Interviewer: The target is a BadM/Rrf2 family transcriptional regulator from Alphaproteobacteria: MRLTQFTDFGLRALMRLAGAPDRAFATAELAREFGISRHHLAKVVARLASAGLVRTRRGGGGGLSLARPPEKITLGEVVRLLEADQALVECFATTGGGCTLLPDCRLKGRLARAEIAFLAELDRSTLADCAWKPRTA

The starting nanobody is: EVQLVESGGGVVQPGRSLRLSCAASGFTLELYLMSWVRQAPGKGLEWIGDIAAGGWTDYNPSLKSLVTISRDDSTNTLYLQMNSLRAEDTAIYYCAKAHNEDGEPSFLWGKGTLVTVSS

The two are predicted to dock like this:
């Protein structure tokens, strides 16, 4: 299983927020900290907000924060959310027509079980387990 | 195409319970923040509550003891359970899907369903 860059950026942002659940972060601050484009991170943040995983605020206390306690958010649910439009291989795609081995494709069944196992393993961990903070000194 | 269709409204006696439904199509409901909002005659919009991806709920504190938001992912349907209805609960009830348009958060709304609480 290979995660997209979009999911990688989402996990990094969420782990940072989980490391400081009581403060809000500017998107620019997170982008600088991770060395990624503000534009790409803004797209990730928008998707997380549309799912209800983060809140965005305007005004004096503006910024990004978790919408739920980090111990209530599994890594599996985050990956499922951010990878929702991705198929592991072409034959999992909605068309199904790209796999020349259908309908007897034994590989498709094995890859489906592997994908389920990958996500099931991530369900065993929460954002709280993976919270990240910069070192203070 | 994204569509939200509310149903289950109608005339109900005070003190009764009512469950509203919001049938969603064109997207996977469980991946988005979904909200219930109402508008009483001559009043502004009142937020009732949200259900986030993963099932986490948050409610208007003034309504929290009277309402429950749930969903059925297999039928792609959102629910609002309302208990101990009063005349002041008469309103048009809307479901809404969180939406992102060019980086700006917004909501896509259903057409609403009317609930009238009357003896």
């Amino acid at each position: 299983m290979r995660l997209t860059q979009f999911t990688d950026f989402g996990l990094r942002a969420l782990m940072r927020l989980a490391g400081a659940p009581d403060r809000a972060f500017a998107t620019a601050e997170l982008a600088r900290e991770f060395g990624i484009s503000r534009h790409h991170l803004a797209k990730v943040v928008a998707r997380l907000a549309s799912a209800g995983l983060v809140r965005t605020r305007r005004g004096g206390g503006g910024g990004l924060s978790l919408a739920r306690p980090p111990e209530k958010i599994t890594l599996g649910e985050v990956v499922r959310l951010l990878e929702a439009d991705q198929a592991l291989v072409e034959c999992f795609a909605t068309t199904g027509g790209g796999c020349t081995l259908l309908p007897d494709c034994r590989l498709k069944g094995r890859l489906a079980r592997a994908e389920i196992a990958f996500l099931a393993e991530l369900d065993r961990s929460t954002l709280a387990d993976c919270a990240w903070k910069p070192r203070t000194a | 195409e994204v569509q939200l269709v509310e149903s289950g409204g109608g005339v109900v006696q005070p003190g009764r319970s009512l469950r509203l439904s919001c049938a969603a199509s064109g997207f996977t409901l469980e991946l988005y923040l979904m909200s219930w909002v109402r508008q009483a005659p001559g009043k502004g919009l009142e937020w009732i509550g949200d259900i986030a991806a993963g099932g986490w709920t948050d409610y208007n504190p003034s309504l929290k003891s009277l309402v429950t938001i749930s969903r059925d992912d297999s039928t792609n349907t959102l629910y609002l359970q309302m208990n101990s209805l009063r005349a002041e609960d008469t309103a048009i009830y809307y479901c809404a899907k969180a939406h992102n348009e060019d980086g700006e958060p917004s909501f896509l709304w259903g057409k609403g369903t009317l609930v009238t609480v009357s003896s």

All structures and binding outcomes here are computed predictions, not measurements.

Would you keep the A52→S/D58→Y mutant, numbered sequentially along the chain, or drop it?

Designer: Drop it; predicted binding suffers badly. In CDR2, A52 rests against target G52, and D58 forms a salt bridge with target R55. The mutant has no reliable pose, so either the added hydroxyl or the lost charge could be responsible.

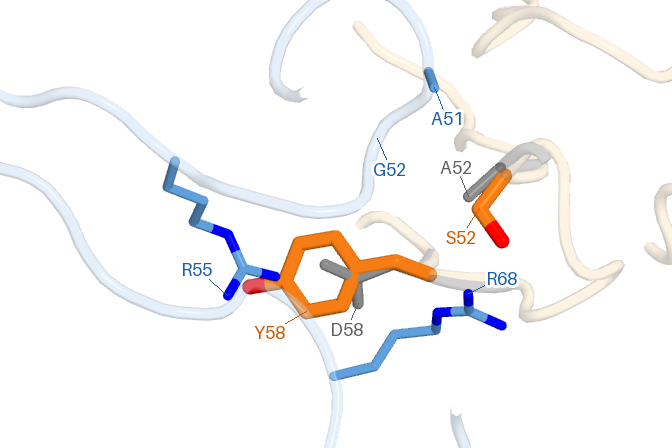
A52→S/D58→Y overlaid on the earlier pose near target G52 and R55, with old side chains gray, new ones orange and target residues blue. Here and below, any dashes link polar atoms that lie close in one sampled model; the text follows the consensus of the predictions, so the two can differ.

Interviewer: What's the binding verdict on A53→L/P105→D?

Designer: Favorable: stronger predicted binding, making this the incumbent. In CDR2, leucine keeps alanine's backbone hydrogen bonds to target A51 and R68, and also reaches target L53, E77 and L81. CDR3 position 105 makes no lasting contact either way, so added hydrophobic packing is the likelier cause, though neither mutation appears alone.

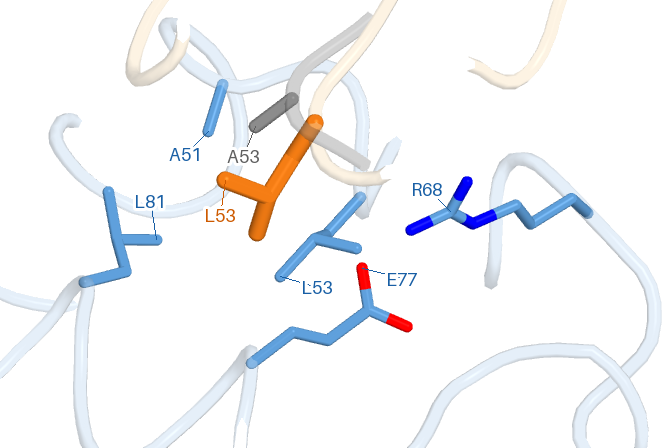
A53→L beside target A51, L53, R68, E77 and L81.

Interviewer: Is the A98→K mutant going to bind worse?

Designer: No, it's predicted to bind better, and becomes the incumbent. This CDR3 alanine touches target S50, whereas lysine hydrogen-bonds to the backbone of target A49, which probably suits its long reach and amino group. Binder N100 also trades packing against target S50 for hydrogen bonds to S50 and T56.

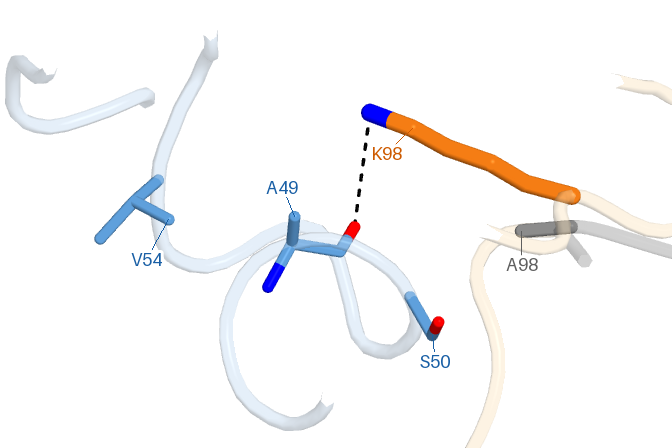
A98→K beside target A49, S50 and V54.

Interviewer: Would you keep Y32→F/G54→I?

Designer: Drop it; modelled binding falls sharply, with no dependable pose. Y32 in CDR1 lies against target S50, and G54 in CDR2 grazes target E77. Phenylalanine preserves the ring, so I suspect the branched isoleucine fits poorly in glycine's place.

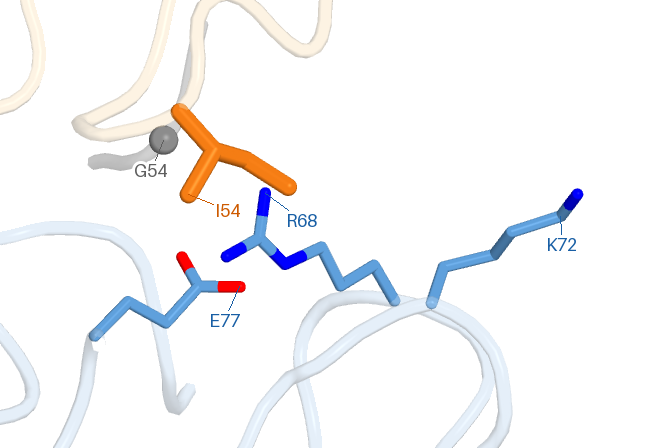
G54→I overlaid on the earlier pose near target R68, K72 and E77.

Interviewer: What's the verdict on L31→I/A52→Y?

Designer: Unfavorable: much weaker predicted binding. L31 in CDR1 contacts target L81 and hydrogen-bonds through its backbone to target R47, while A52 meets target G52. The mutant's placement is uncertain, but tyrosine may be too large for that close approach.

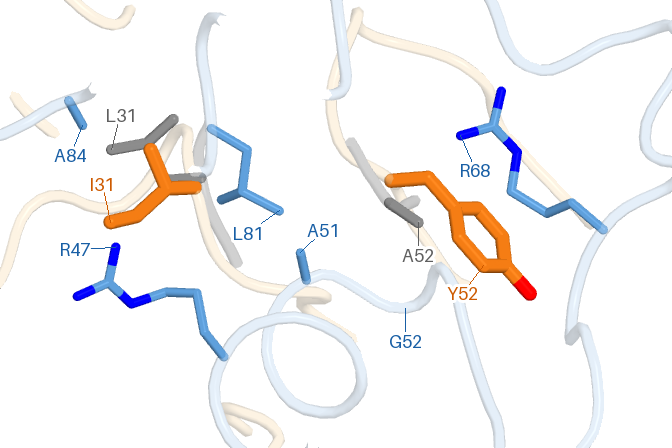
L31→I/A52→Y near target R47, G52 and L81.

Interviewer: Will G54→R/E104→Y bind worse?

Designer: Yes, far worse in the prediction, and no convincing pose emerges. Tyrosine cannot reproduce the salt bridge between CDR3's E104 and target R58, and arginine adds bulk where G54 skims target E77. Either could hurt.

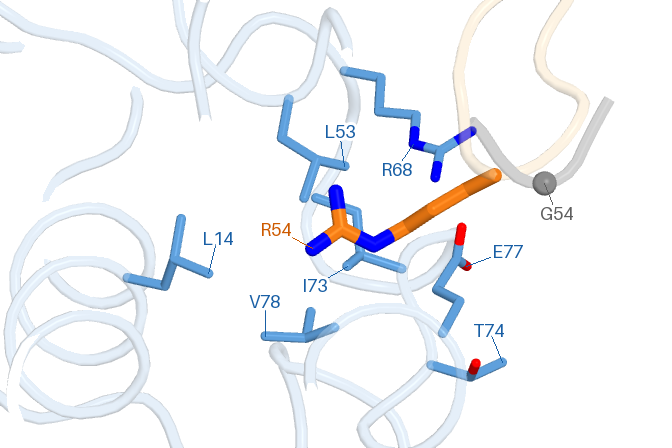
G54→R overlaid on the earlier pose near target R68, T74 and E77.

Interviewer: Keep or drop Y32→T/K98→M?

Designer: Drop it; expected binding suffers greatly. Threonine only brushes target S50 and A51, losing the ring's packing. Methionine touches target S50 but cannot donate lysine's hydrogen bond to target A49. Binder A52 and N100 also lose contacts, and new bonds from binder D105 to target T56 apparently don't compensate.

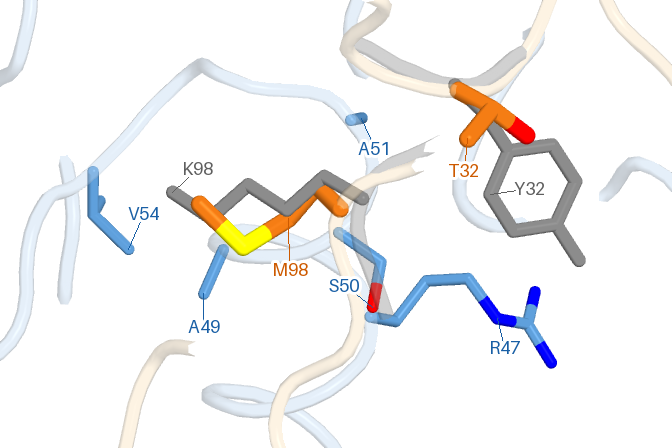
Y32→T/K98→M near target A49, S50 and A51.

Interviewer: What's your verdict on L31→H/L33→N?

Designer: Unfavorable: far weaker computed binding. Histidine still meets target L81, but the backbone bond to target R47 disappears. Asparagine retains L33's backbone bond to target S50 and contact with target G52. The pose shifts, perhaps because these CDR1 leucines seat the loop better than polar replacements do.

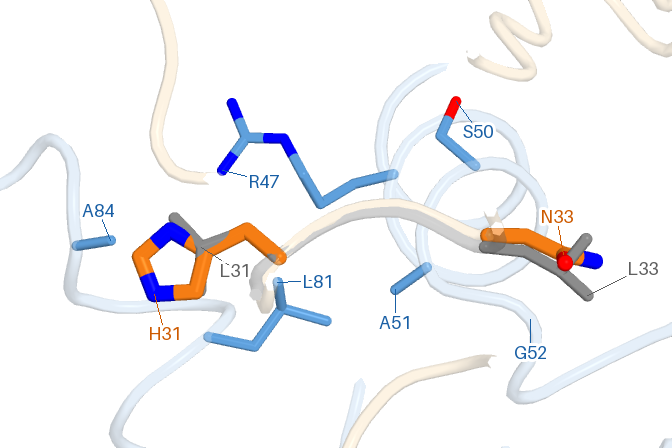
L31→H/L33→N near target R47, S50, G52 and L81.

Interviewer: Is L31→I/L53→G going to bind worse?

Designer: Yes, much worse, by prediction. Glycine keeps the backbone bond to target A51 but loses the one to R68, along with the packing against target L53, E77 and L81. Isoleucine loses the bond to target R47 and scarcely reaches L81. Both mutations thin the contact around one hydrophobic patch, which plausibly explains the decline.

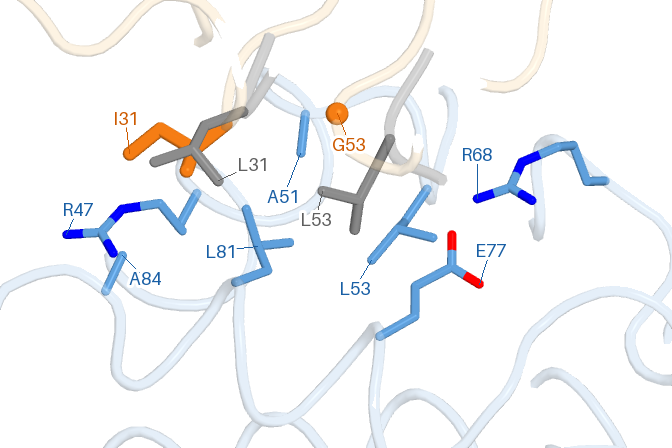
L31→I/L53→G near target R47, L53, E77 and L81.

Interviewer: Would you keep G54→Y?

Designer: Drop it; predicted binding deteriorates severely, leaving no trustworthy pose. This single mutation shows that position 54 matters, although glycine hardly touches target E77. The loop may need glycine's small size or the backbone angles it allows.

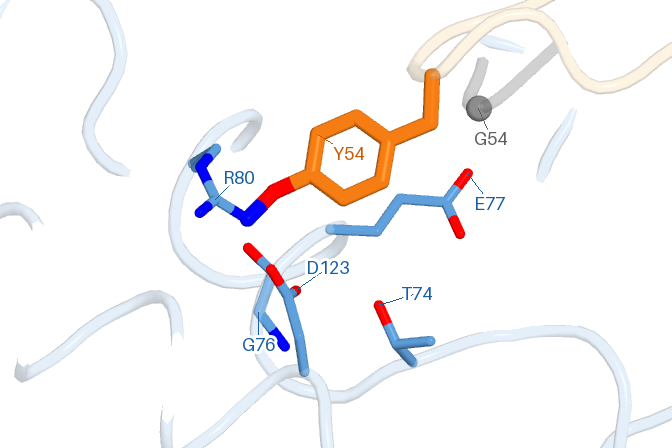
G54→Y near target T74, E77 and R80.

Interviewer: What's the binding verdict on L33→F/A52→Y?

Designer: Unfavorable: much weaker modelled binding, without a settled pose. Both original residues lie against target G52, and L33 bonds backbone to backbone with target S50. Two aromatic rings could hold the chains too far apart.

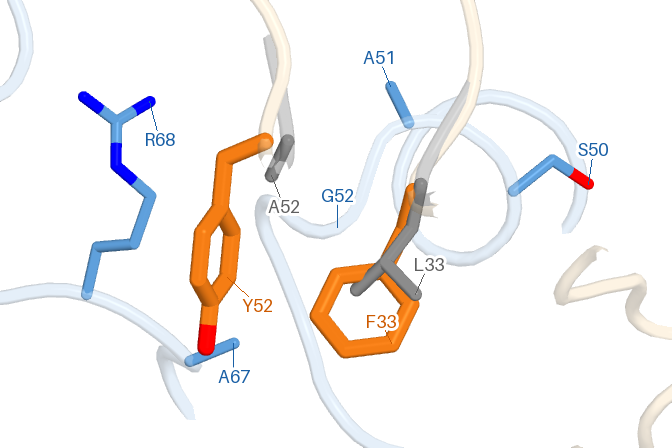
L33→F/A52→Y near target S50, A51 and G52.

Interviewer: Does G54→T/N100→Y bind worse?

Designer: Yes, it's predicted to be far worse. Threonine presses more closely on target E77, while tyrosine in CDR3 replaces asparagine's hydrogen bond to target T56 with packing. Meanwhile, binder L53 loses both backbone bonds and A52 leaves target G52. That suggests CDR2 is displaced, though either mutation may contribute.

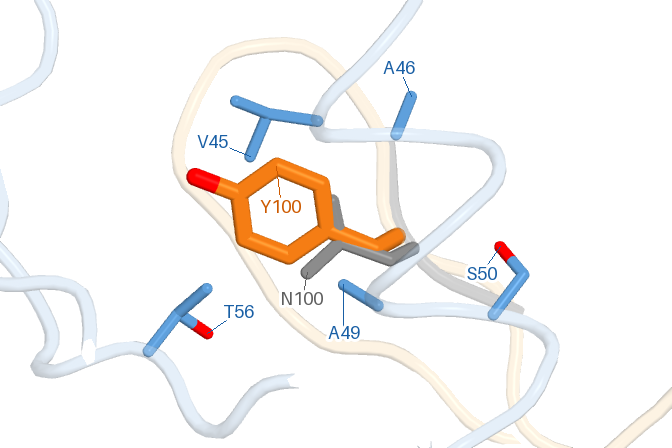
N100→Y beside target A46, A49, S50 and T56.

Interviewer: Would you keep or drop L31→D/Y32→E?

Designer: Drop it; computed binding suffers heavily, and the pose is unresolved. The leucine against target L81 and the ring against target S50 both become acids, which are probably costly to bury there.

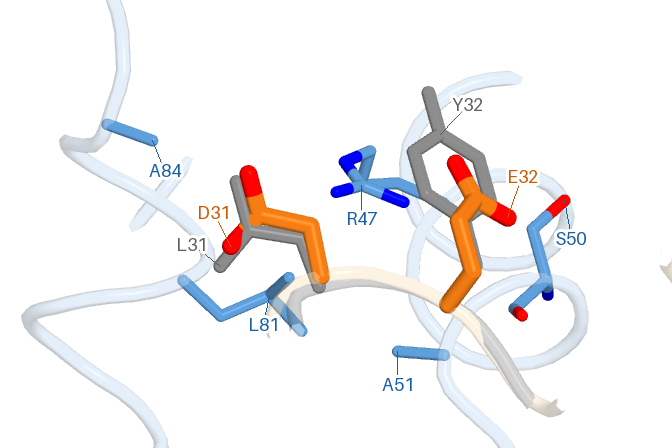
L31→D/Y32→E overlaid on the earlier pose near target R47, S50 and L81.

Interviewer: And the verdict on L31→K/L53→I?

Designer: Unfavorable: far weaker predicted binding, with no reliable placement. Both binder leucines normally touch target L81. Lysine brings charge to that patch, and isoleucine branches beside a backbone that bonds to target A51 and R68. I can't separate their effects.

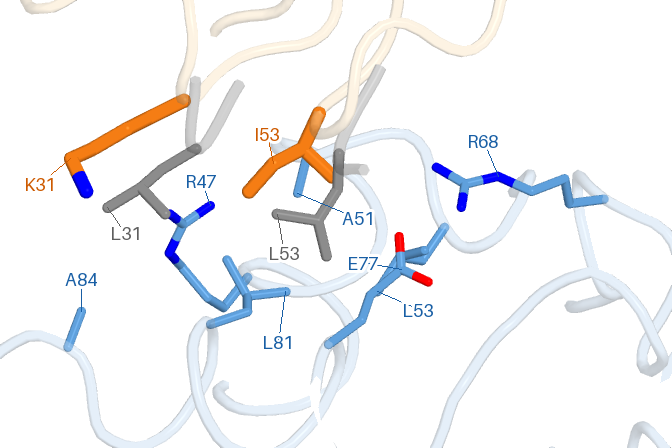
L31→K/L53→I near target A51, L53, R68 and L81.

Interviewer: Is Y32→F/D58→V going to bind worse?

Designer: No, better, according to the prediction, so it becomes the incumbent. Phenylalanine rests on target S50 as tyrosine does, suggesting the hydroxyl is dispensable. D58 has already lost its steady salt bridge in the preceding incumbent, and valine makes no lasting contact either. The contacts don't explain the gain.

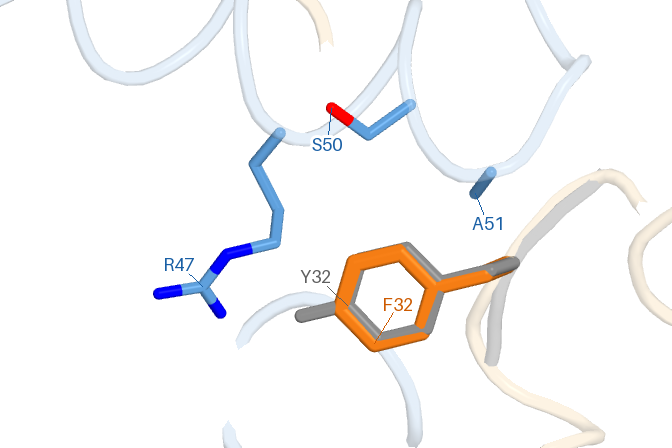
Y32→F beside target R47, S50 and A51.

Interviewer: Would you keep L33→I/G54→E?

Designer: Drop it; expected binding falls steeply, with no clear pose. Isoleucine's branching might disturb L33's backbone bond to target S50 and its fit against target G52. Glutamate puts bulk and negative charge near target E77, which may repel it.

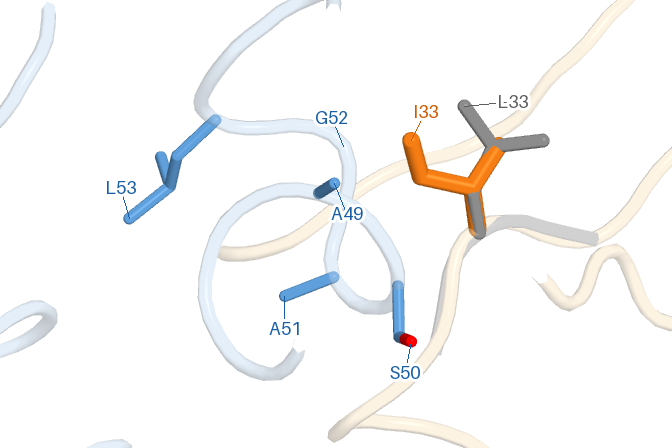
L33→I overlaid on the earlier pose near target S50, A51 and G52.

Interviewer: Which design comes out best overall?

Designer: The incumbent carrying Y32→F/A53→L/D58→V/A98→K/P105→D has a confidently modelled interface and is predicted to bind far better than the start: EVQLVESGGGVVQPGRSLRLSCAASGFTLELFLMSWVRQAPGKGLEWIGDIALGGWTVYNPSLKSLVTISRDDSTNTLYLQMNSLRAEDTAIYYCAKKHNEDGEDSFLWGKGTLVTVSS

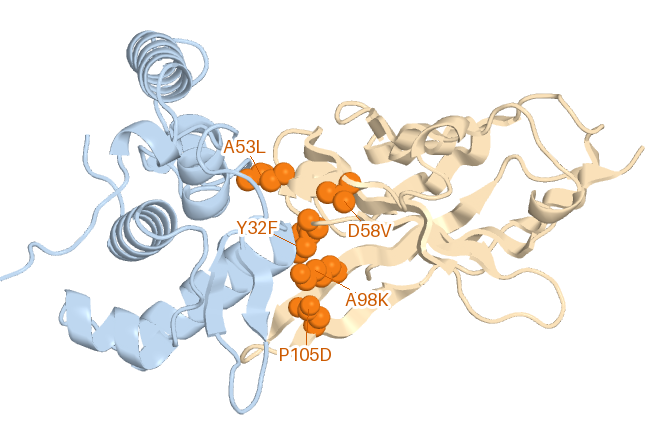
The whole final complex, with the target pale blue, the binder pale orange and side chains that differ from the start as orange spheres.

Interviewer: What does this target want from a binder?

Designer: The predictions favor a close fit around target A49 through G52, where a helix gives way to a loop. Binder L33 and L53 bond backbone to backbone there, supported by an aromatic ring at 32 and a small alanine at 52. Leucines at binder positions 31 and 53 cover the hydrophobic patch around target L81, and binder W56 lies against target R68, P69 and K72.

In CDR3, they favor polar partners: lysine at 98 for the backbone of target A49, asparagine at 100 for target T56, and glutamate at 104 for target R58. Of these, only lysine's benefit is isolated.

They also favor keeping glycine at binder position 54 and avoiding bulk at 52, charge at 31 or 32, and loss of leucine at 33 or 53. Apart from G54→Y, those warnings rest on paired mutations, so each is less certain individually.